# Tuning a nanobody against a phenylacetic acid degradation-related protein

The starting design is a nanobody modelled against a phenylacetic acid degradation-related protein from Alicycliphilus denitrificans.

Target sequence: MDSPFLGMLGVELVELRQDWCVLELEVHPRHCNRRGTLHGGMISALLDAGCVYAAITLNDESALAGGATVMLSVNFTSEAQSGTRIRVEALVERRGRGITFCSGRLLGPEGDLIAASHCAVKVYRAPE

Starting nanobody: EVQLVESGGGLVQAGGSLRLSCVASGITVEYRPLAWYRQPPGNERDWVATIVMKVKLYADSVKGRFTVSRDNAKNTLYLQMNSLEPEDTATYYCWDIGLRIWGQGTLVTVSS

In silico complex, binder last:
């Protein structure tokens, strides 16, 4: 996921630690479809980014360099309106040999679920 | 063509400070996941620090002494190194996490 894209959209990286990522966004009309609710594509980008960031966090060995999404599955459970502050929480579920499996949840201000994801990330080691 | 060019290395006495620079071309550094690594003589590269958006992460060995930052106007990543120790002697590299490219490195030598 390209961080400049998320930065231009106003996405904030709130927390990044081993196996965990929190993103936040104040929803503005530019993030929304014509109905005034957060675009499904924007929801998917947030969940993808959260999972990728969680996946590429360093373990005790500090060797992780980057990642690429191999699979993203998103369940859209409710809508988010312009003017709300939303939060992605992403967690590594399992680190395989080259694939890291993550889950993500997009939450509204009351902790209500907007969407949930599962993601498989190919993780690349830092030194080539 | 994307390039990362490190500078600012040199010889410094223990307890001293240096600021390393990594100037990027062909990309903008704003928001990009970027890291500093170092390679001590005769050893493999070790992770030092990472900056992702506004979040900064540090290896335990440098925490409290080193600070990573970026200046978007100068398209430059920095590593401020304070309270240097002989164990910090290494060639320091910047690394673009997304593109998986290295700079050429800058040598830091800390004498006792």
């Amino acid at each position: 996921m390209d961080s400049p894209f998320l930065g231009m959209l106003g996405v904030e990286l709130v927390e990044l630690r081993q196996d965990w990522c929190v993103l936040e966004l104040e929803v503005h009309p530019r993030h929304c479809n014509r109905r005034g609710t957060l675009h499904g594509g924007m929801i998917s980008a947030l969940l993808d980014a959260g999972c990728v960031y969680a996946a590429i966090t360093l373990n005790d060995e500090s060797a992780l360099a980057g990642g690429a999404t191999v699979m993203l599955s998103v369940n859209f459970t409710s809508e988010a309106q312009s003017g709300t502050r939303i939060r992605v929480e992403a967690l590594v579920e399992r680190r395989g040999r080259g694939i890291t499996f993550c889950s993500g949840r997009l939450l509204g201000p009351e902790g209500d679920l907007i969407a949930a994801s599962h993601c498989a990330v190919k993780v690349y080691r830092a030194p080539e | 063509e994307v390039q990362l060019v490190e500078s600012g290395g040199g010889l410094v006495q223990a307890g001293g400070s240096l600021r390393l620079s990594c100037v990027a071309s062909g990309i903008t550094v704003e928001y990009r996941p970027l890291a500093w690594y170092r390679q001590p003589p005769g050893n493999e590269r070790d992770w030092v620090a990472t900056i992702v958006m506004k979040v900064k992460l540090y290896a335990d060995s440098v925490k409290g002494r080193f600070t990573v930052s970026r200046d978007n106007a100068k398209n430059t990543l920095y590593l401020q190194m304070n309270s240097l120790e002989p164990e910090d002697t290494a060639t320091y590299y910047c690394w673009d996490i997304g593109l998986r490219i290295w700079g050429q490195g800058t040598l830091v030598t800390v004498s006792s």

All structures and binding effects here are computed, not measured. Numbering is sequential along each chain and follows no antibody scheme.

In the binder's CDR1 loop, Tyr31, Arg32 and Pro33 meet the target's N-terminal stretch, where Arg32 forms a salt bridge with target Asp2. In CDR2, Val52, Met53, Val55 and Leu57 cover a hydrophobic patch around target Leu13. CDR3 and the framework lie against target Ser62, Leu64, Ala65 and the C-terminal tail. Each variant is made from the running best and compared with it.

## Ile97 to Phe

Is Ile97 to Phe a good or bad idea for binding?

Prediction: A bad idea; binding drops. In CDR3, Ile97 grazes target Ile56, Ala65 and Gly66. The variant cannot be placed reliably, so contacts offer no explanation.

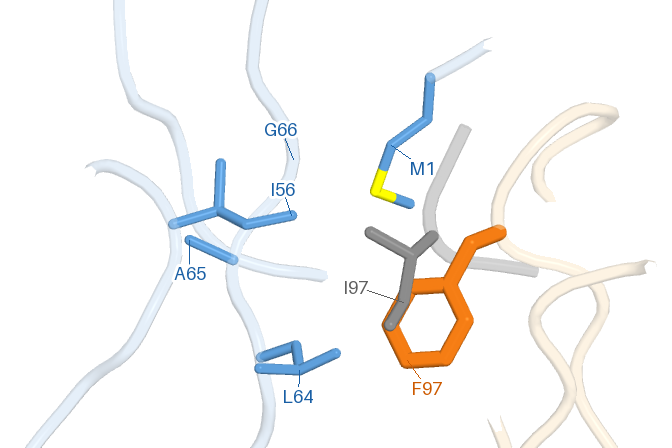
Ile97 to Phe, with the old side chain gray, the new one orange, and target residues including Ile56, Ala65 and Gly66 blue. Each close-up shows one of several predicted models, with close polar atoms joined by dashes; the text follows the consensus of the predictions, so the two can differ.

## Arg100 to Gln

Suppose Arg100 becomes Gln. Is that an upgrade?

Prediction: Yes, an upgrade, and it is carried forward. Arg100 in CDR3 rests against target Tyr124, whereas the shorter, neutral Gln only brushes Tyr124 and Gly66. Binder Arg32 also loses its salt bridge, and binder Tyr37 leaves target Ala126. These losses do not explain the gain.

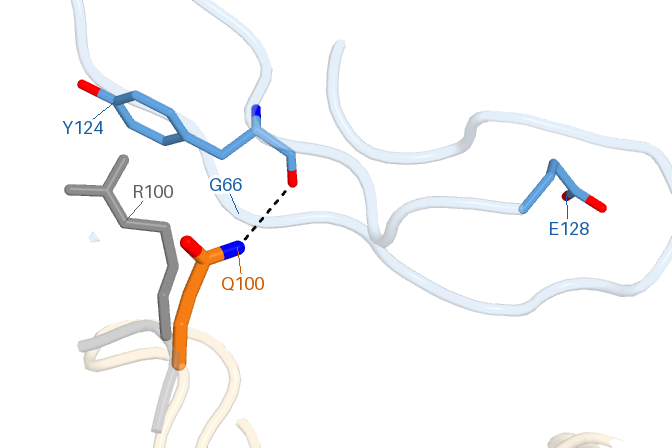
Arg100 to Gln, with target Gly66, Tyr124 and Glu128.

## Tyr31 to Asn and Pro33 to Asn

Does changing both Tyr31 and Pro33 to Asn compromise recognition?

Prediction: Yes, recognition suffers. Asn31 gains a backbone hydrogen bond to target Ser3 but loses Tyr's contact with Gly7. Asn33 trades packing against target Met1 and Ser3 for hydrogen bonds to Ser3 and Tyr53. The new bonds may not repay the loss of aromatic surface and proline rigidity.

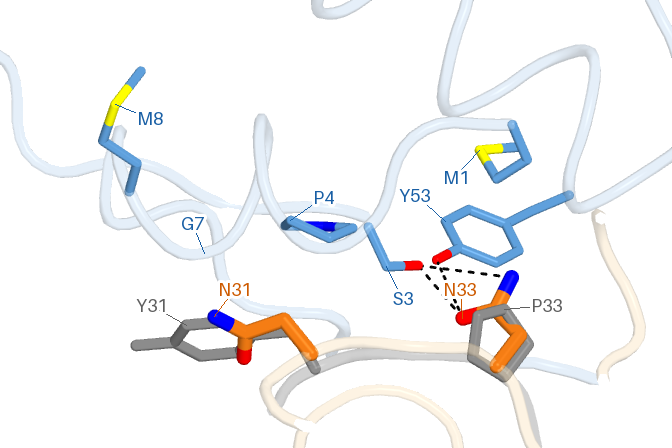
Tyr31 to Asn and Pro33 to Asn, with target Ser3, Gly7 and Tyr53.

## Ile97 to Phe, alongside Gln100

Is it true that Ile97 to Phe now leaves binding unaffected?

Prediction: No, binding drops. Both Ile and the bulkier Phe lie against target Leu64, so the contacts leave the drop unexplained.

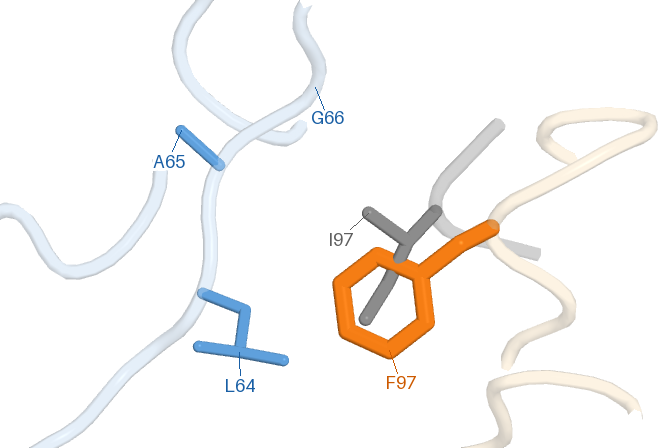
Ile97 to Phe, with target Leu64, Ala65 and Gly66.

## Leu57 to Lys

What is the binding consequence of Leu57 to Lys?

Prediction: Essentially unaltered binding, and Leu stays. Leu57 in CDR2 now touches target Ser62 and Leu64, while Lys hydrogen-bonds to the backbone of target Leu16. The polar contact may roughly offset the lost packing.

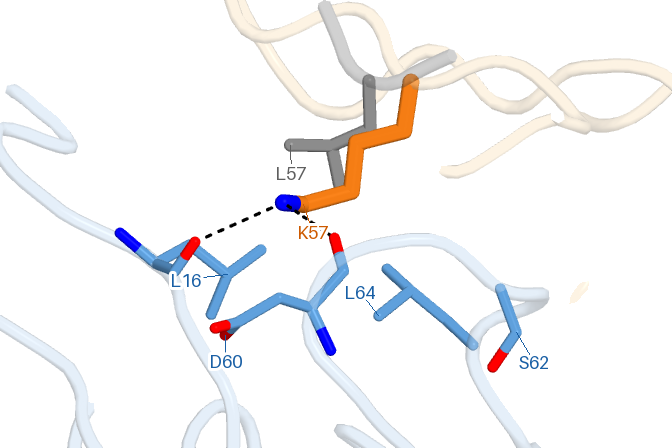
Leu57 to Lys, with target Leu16, Ser62 and Leu64.

## Tyr31 to Trp and Pro33 to Thr

Tyr31 to Trp with Pro33 to Thr: good idea or bad?

Prediction: Good; affinity rises, and both edits are kept. Trp31 covers target Ser3, Pro4 and Gly7, as Tyr does. Thr33 exchanges packing against target Met1 and Ser3 for a hydrogen bond to Asp2, and binder Leu57 leaves target Ser62. A broad ring plausibly suits the exposed proline and glycine surface, but neither edit can be credited alone.

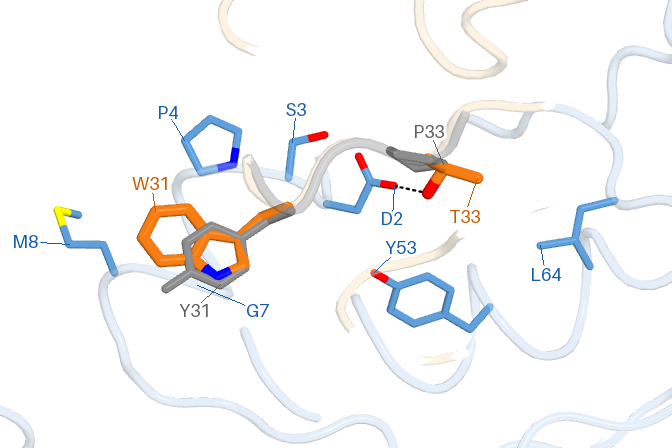
Tyr31 to Trp and Pro33 to Thr, with target Asp2, Ser3, Pro4 and Gly7.

## Arg32 to Ser

Would swapping Arg32 to Ser be an upgrade?

Prediction: No, a downgrade. Arg32 skims target Ser3 and Pro4, and Ser reaches only Ser3. Binder Ile97 also loses target Leu64, so the effect may be indirect.

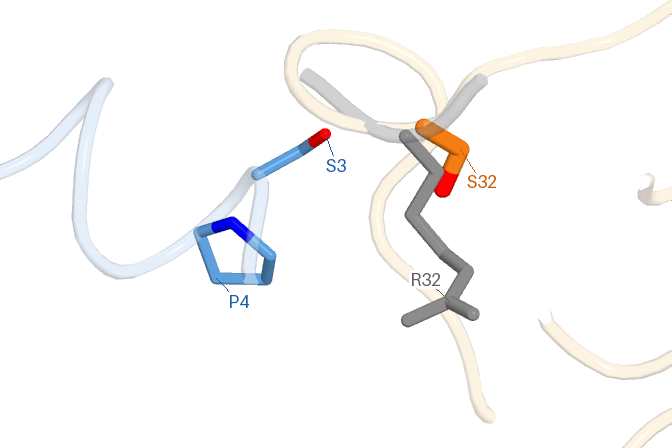
Arg32 to Ser, with target Ser3 and Pro4.

## Trp31 to Phe and Thr33 to Gly

Do Trp31 to Phe and Thr33 to Gly compromise recognition?

Prediction: Yes, recognition weakens. Phe31 keeps Trp's partners and adds a backbone hydrogen bond to target Ser3. Gly33 loses the bond to target Asp2, and binder Met53 leaves target Tyr53. A smaller ring, a missing hydroxyl or a floppier loop could each contribute.

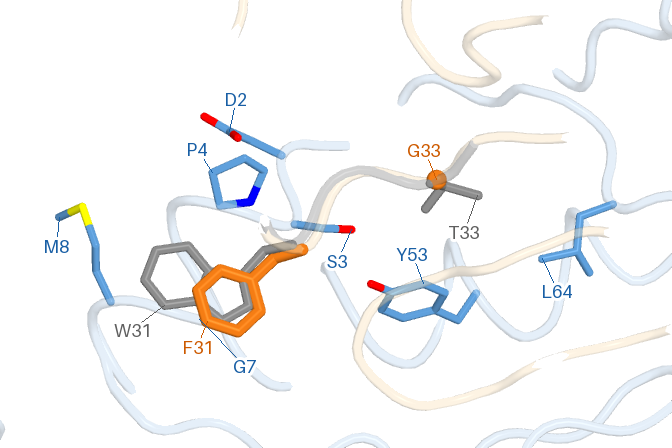
Trp31 to Phe and Thr33 to Gly, with target Asp2, Ser3, Pro4 and Gly7.

## Glu30 to Tyr and Trp31 to Tyr

Is binding unaffected when Glu30 and Trp31 both change to Tyr?

Prediction: No, it falls sharply. In CDR1, Glu30 lightly touches target Pro4, while Tyr30 finds no lasting partner. Tyr31 keeps target Ser3 and Gly7 but loses Pro4. Binder Val52 and Met53 lose target Leu64 and Tyr53 respectively, suggesting that the disturbance spreads to CDR2.

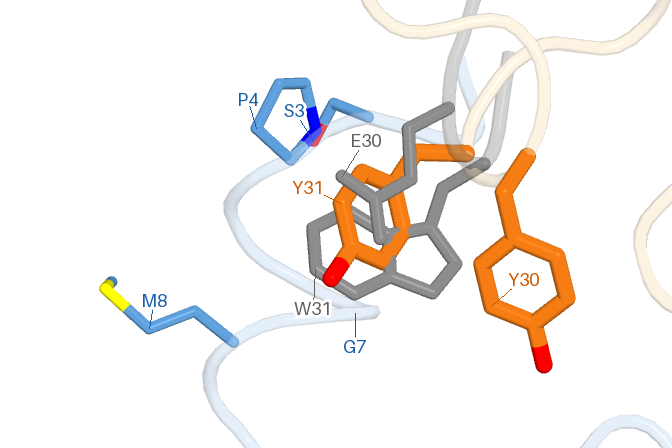
Glu30 to Tyr and Trp31 to Tyr, with target Ser3, Pro4 and Gly7.

## Arg32 to Gly and Leu57 to Arg

What do Arg32 to Gly and Leu57 to Arg do to binding?

Prediction: They greatly reduce it. Gly32 loses a faint contact with target Pro4. Arg57 gives up target Leu64 and hydrogen-bonds to the target backbone at Asn59, Asp60 and Ser62. Lost hydrophobic contact or a looser CDR1 may outweigh those bonds.

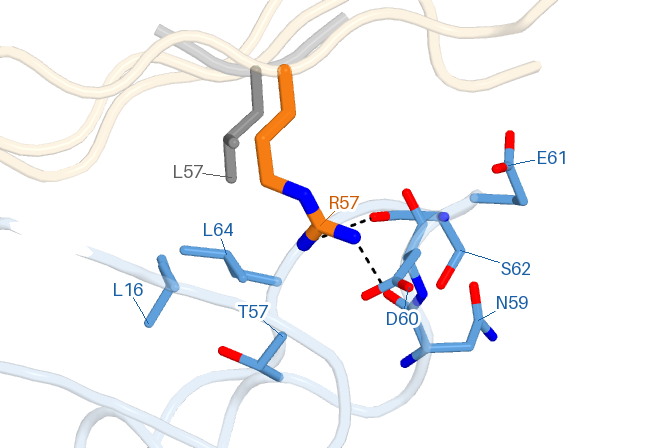
Leu57 to Arg, with target Asn59, Asp60, Ser62 and Leu64.

## Val52 to Thr and Ile97 to Leu

Is Val52 to Thr with Ile97 to Leu a good idea?

Prediction: No; binding drops steeply. Val52 sits among target Leu13, Tyr53 and Leu64, and Ile97 also meets that Leu64. The variant has no dependable placement. A hydroxyl in this hydrophobic cluster is a plausible cause, though the edits are not separated.

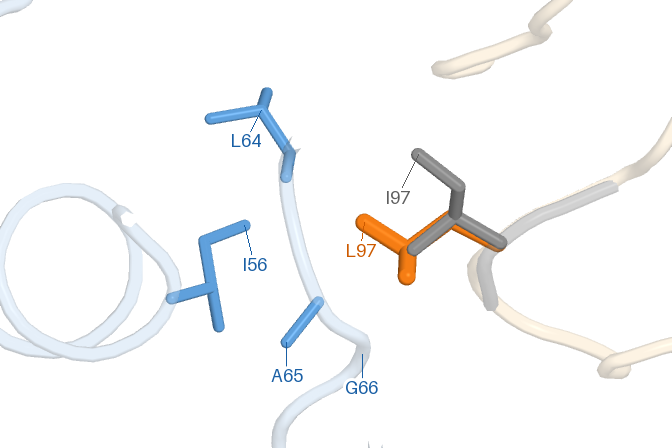
Ile97 to Leu, overlaid on the earlier design's pose, with target Ile56, Leu64, Ala65 and Gly66.

## Glu30 to Asp and Arg32 to Asn

Suppose Glu30 becomes Asp and Arg32 becomes Asn. Is that an upgrade?

Prediction: No, a downgrade. The shorter Asp30 loses Glu's light touch on target Pro4. Asn32 grazes target Ser3 and Pro4 as Arg does, plus Asp2. Such marginal contacts explain little.

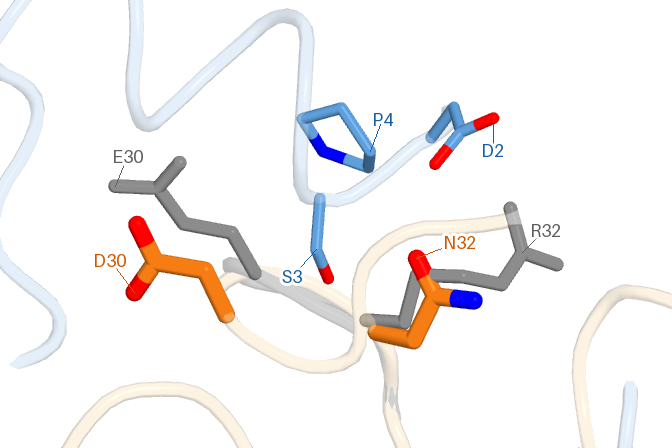
Glu30 to Asp and Arg32 to Asn, with target Asp2, Ser3 and Pro4.

## Thr50 to Arg and Trp95 to Phe

Do Thr50 to Arg and Trp95 to Phe compromise recognition?

Prediction: Yes, severely. Thr50 in CDR2 meets target Leu64, and Trp95 in CDR3 lies against target Ala126 and Pro127. How the variant sits is uncertain. A long, charged side chain may fit poorly beside leucine, or the smaller ring may cover the tail less well.

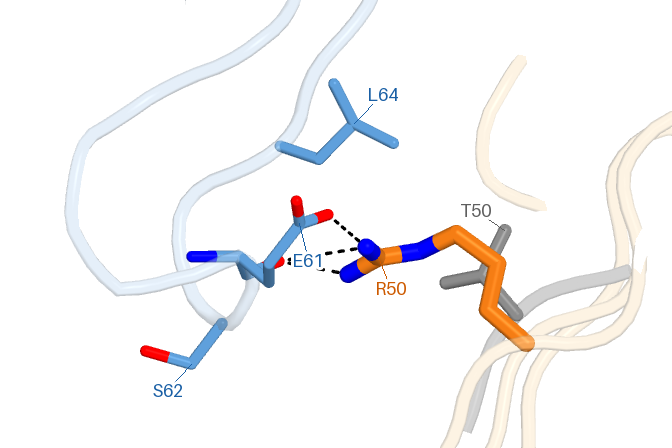
Thr50 to Arg, with target Glu61, Ser62 and Leu64.

## Thr33 to Asn and Met53 to Glu

Is it true that Thr33 to Asn with Met53 to Glu leaves binding unchanged?

Prediction: No, binding falls a long way. Thr33 bonds to target Asp2, and Met53 nestles against target Leu6, Leu13 and Tyr53. The new contacts cannot be assigned with confidence, but burying a carboxylate in that patch is probably costly.

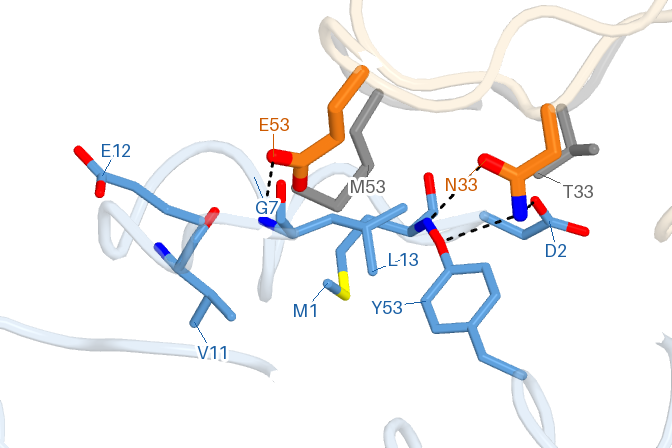
Thr33 to Asn and Met53 to Glu, with target Asp2, Leu13 and Tyr53.

## Arg32 to Thr and Ile97 to Phe

What follows for binding from Arg32 to Thr with Ile97 to Phe?

Prediction: Reduced binding. Thr32 brushes target Ser3 but no longer Pro4, and Phe97, like Ile, meets target Leu64. Binder Val52 loses target Leu64 and binder Met53 loses target Tyr53, so weaker CDR2 packing may be responsible.

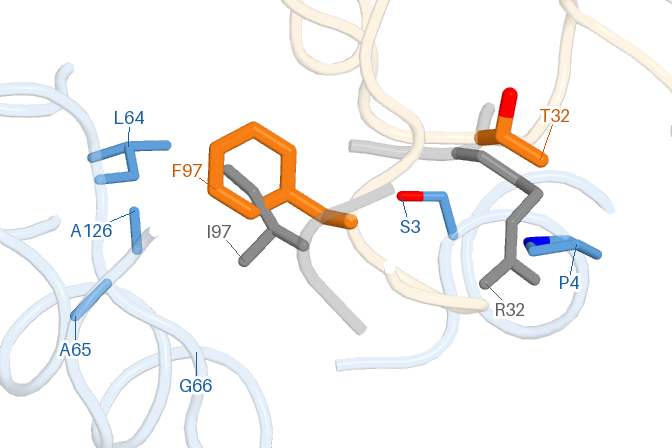
Arg32 to Thr and Ile97 to Phe, with target Ser3, Pro4 and Leu64.

## Lys56 to Thr and Ile97 to Phe

Lys56 to Thr with Ile97 to Phe: good idea or bad?

Prediction: Good; affinity rises, making this the running best. Phe97 extends beyond target Leu64 to Ala65 and Gly66, although binder Thr50, Met53 and Trp95 lose target Leu64, Tyr53 and Ala126 respectively. Neither Lys nor Thr at CDR2 position 56 holds a target contact. Since Phe97 fares worse in earlier variants, Thr56 may help indirectly, but it is not tested alone.

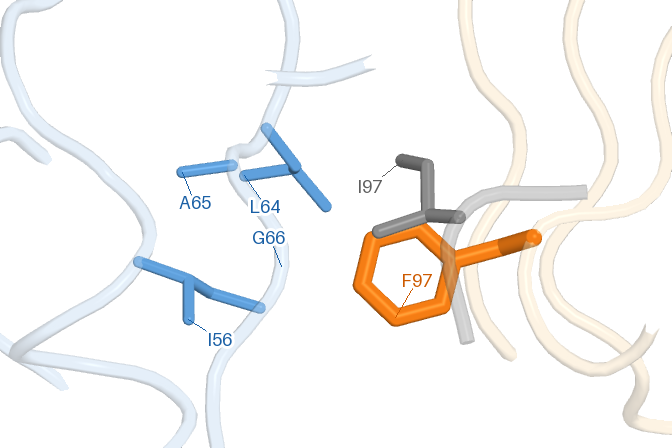
Ile97 to Phe, with target Ile56, Leu64, Ala65 and Gly66.

## Trp31 to Tyr and Met53 to Ile

Would Trp31 to Tyr with Met53 to Ile be an upgrade?

Prediction: No, a large downgrade. Tyr31 gains a backbone hydrogen bond to target Ser3 but loses Pro4. Met53 presses against target Ser3, Leu6 and Leu13, whereas Ile only skims the patch. Binder Val52 leaves target Leu64, and binder Asp60 meets the like-charged target Glu61. The smaller ring and shorter, branched chain may both fit less closely.

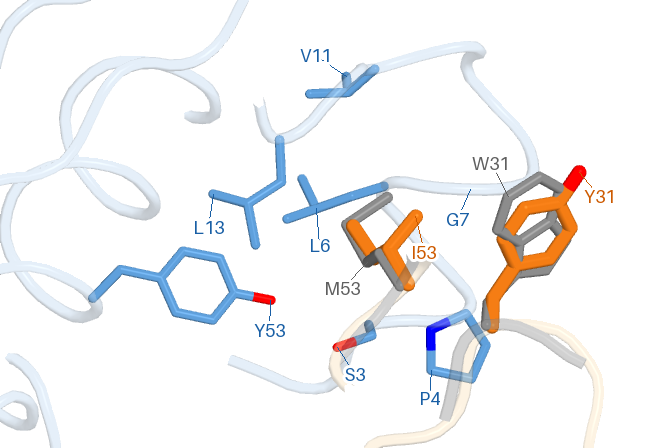
Trp31 to Tyr and Met53 to Ile, with target Ser3, Pro4, Leu6 and Leu13.

## Val55 to Ile and Phe97 to Leu

Do Val55 to Ile and Phe97 to Leu compromise recognition?

Prediction: No, recognition improves, and both are kept. Ile55 in CDR2 retains target Leu13 and also reaches Glu15. Leu97 keeps target Ala65 but releases Leu64 and Gly66, while binder Thr50 regains target Leu64. Longer reach at 55, less bulk at 97, or both may help.

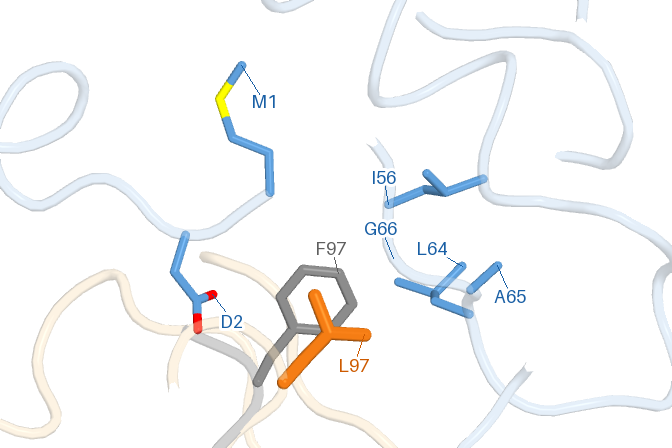
Phe97 to Leu, with target Leu64, Ala65 and Gly66.

## The final design

The overall best carries Tyr31 to Trp, Pro33 to Thr, Val55 to Ile, Lys56 to Thr, Ile97 to Leu and Arg100 to Gln. It is predicted to bind far better than the start, with a confidently modelled interface.

Final sequence: EVQLVESGGGLVQAGGSLRLSCVASGITVEWRTLAWYRQPPGNERDWVATIVMKITLYADSVKGRFTVSRDNAKNTLYLQMNSLEPEDTATYYCWDLGLQIWGQGTLVTVSS

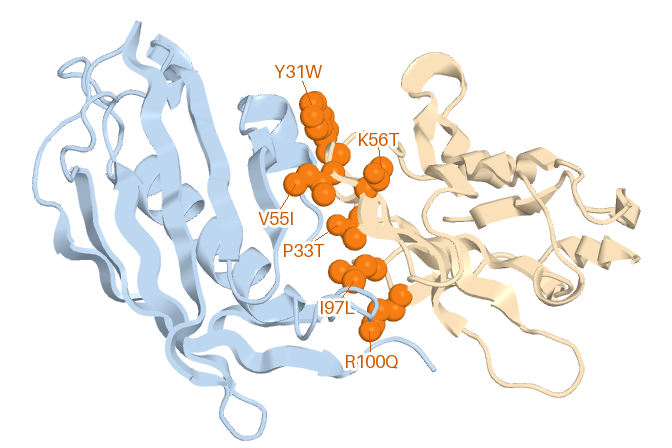
The final complex, with the target pale blue, the binder pale orange and side chains that differ from the start as orange spheres.

## What this target wants from a binder

The predictions favor a hydrophobic CDR2 core. Binder Val52 and the flexible Met53 cover target Leu13 and Tyr53, and binder Ile55 spans target Leu13 and Glu15. Binder Thr50, Val52 and Leu57 surround target Leu64, while an aliphatic Leu97 meets target Ala65.

Broad aromatic rings flank this core: binder Trp31 on target Pro4 and Gly7, binder Trp47 on target Glu61 through Ala63, and binder Trp95 and Trp102 on target Pro127. The predictions also favor keeping the binder's Arg32 and Gln100, despite little direct contact. Its Thr33 and Thr56 are supported only as parts of paired edits.

The predictions disfavor variants with smaller side chains at binder position 31, polarity at 52, charge at 50 or 53, or branching at 53, though all this evidence comes from paired edits. Extra hydrogen bonds do not reliably improve predicted binding when they cost hydrophobic packing.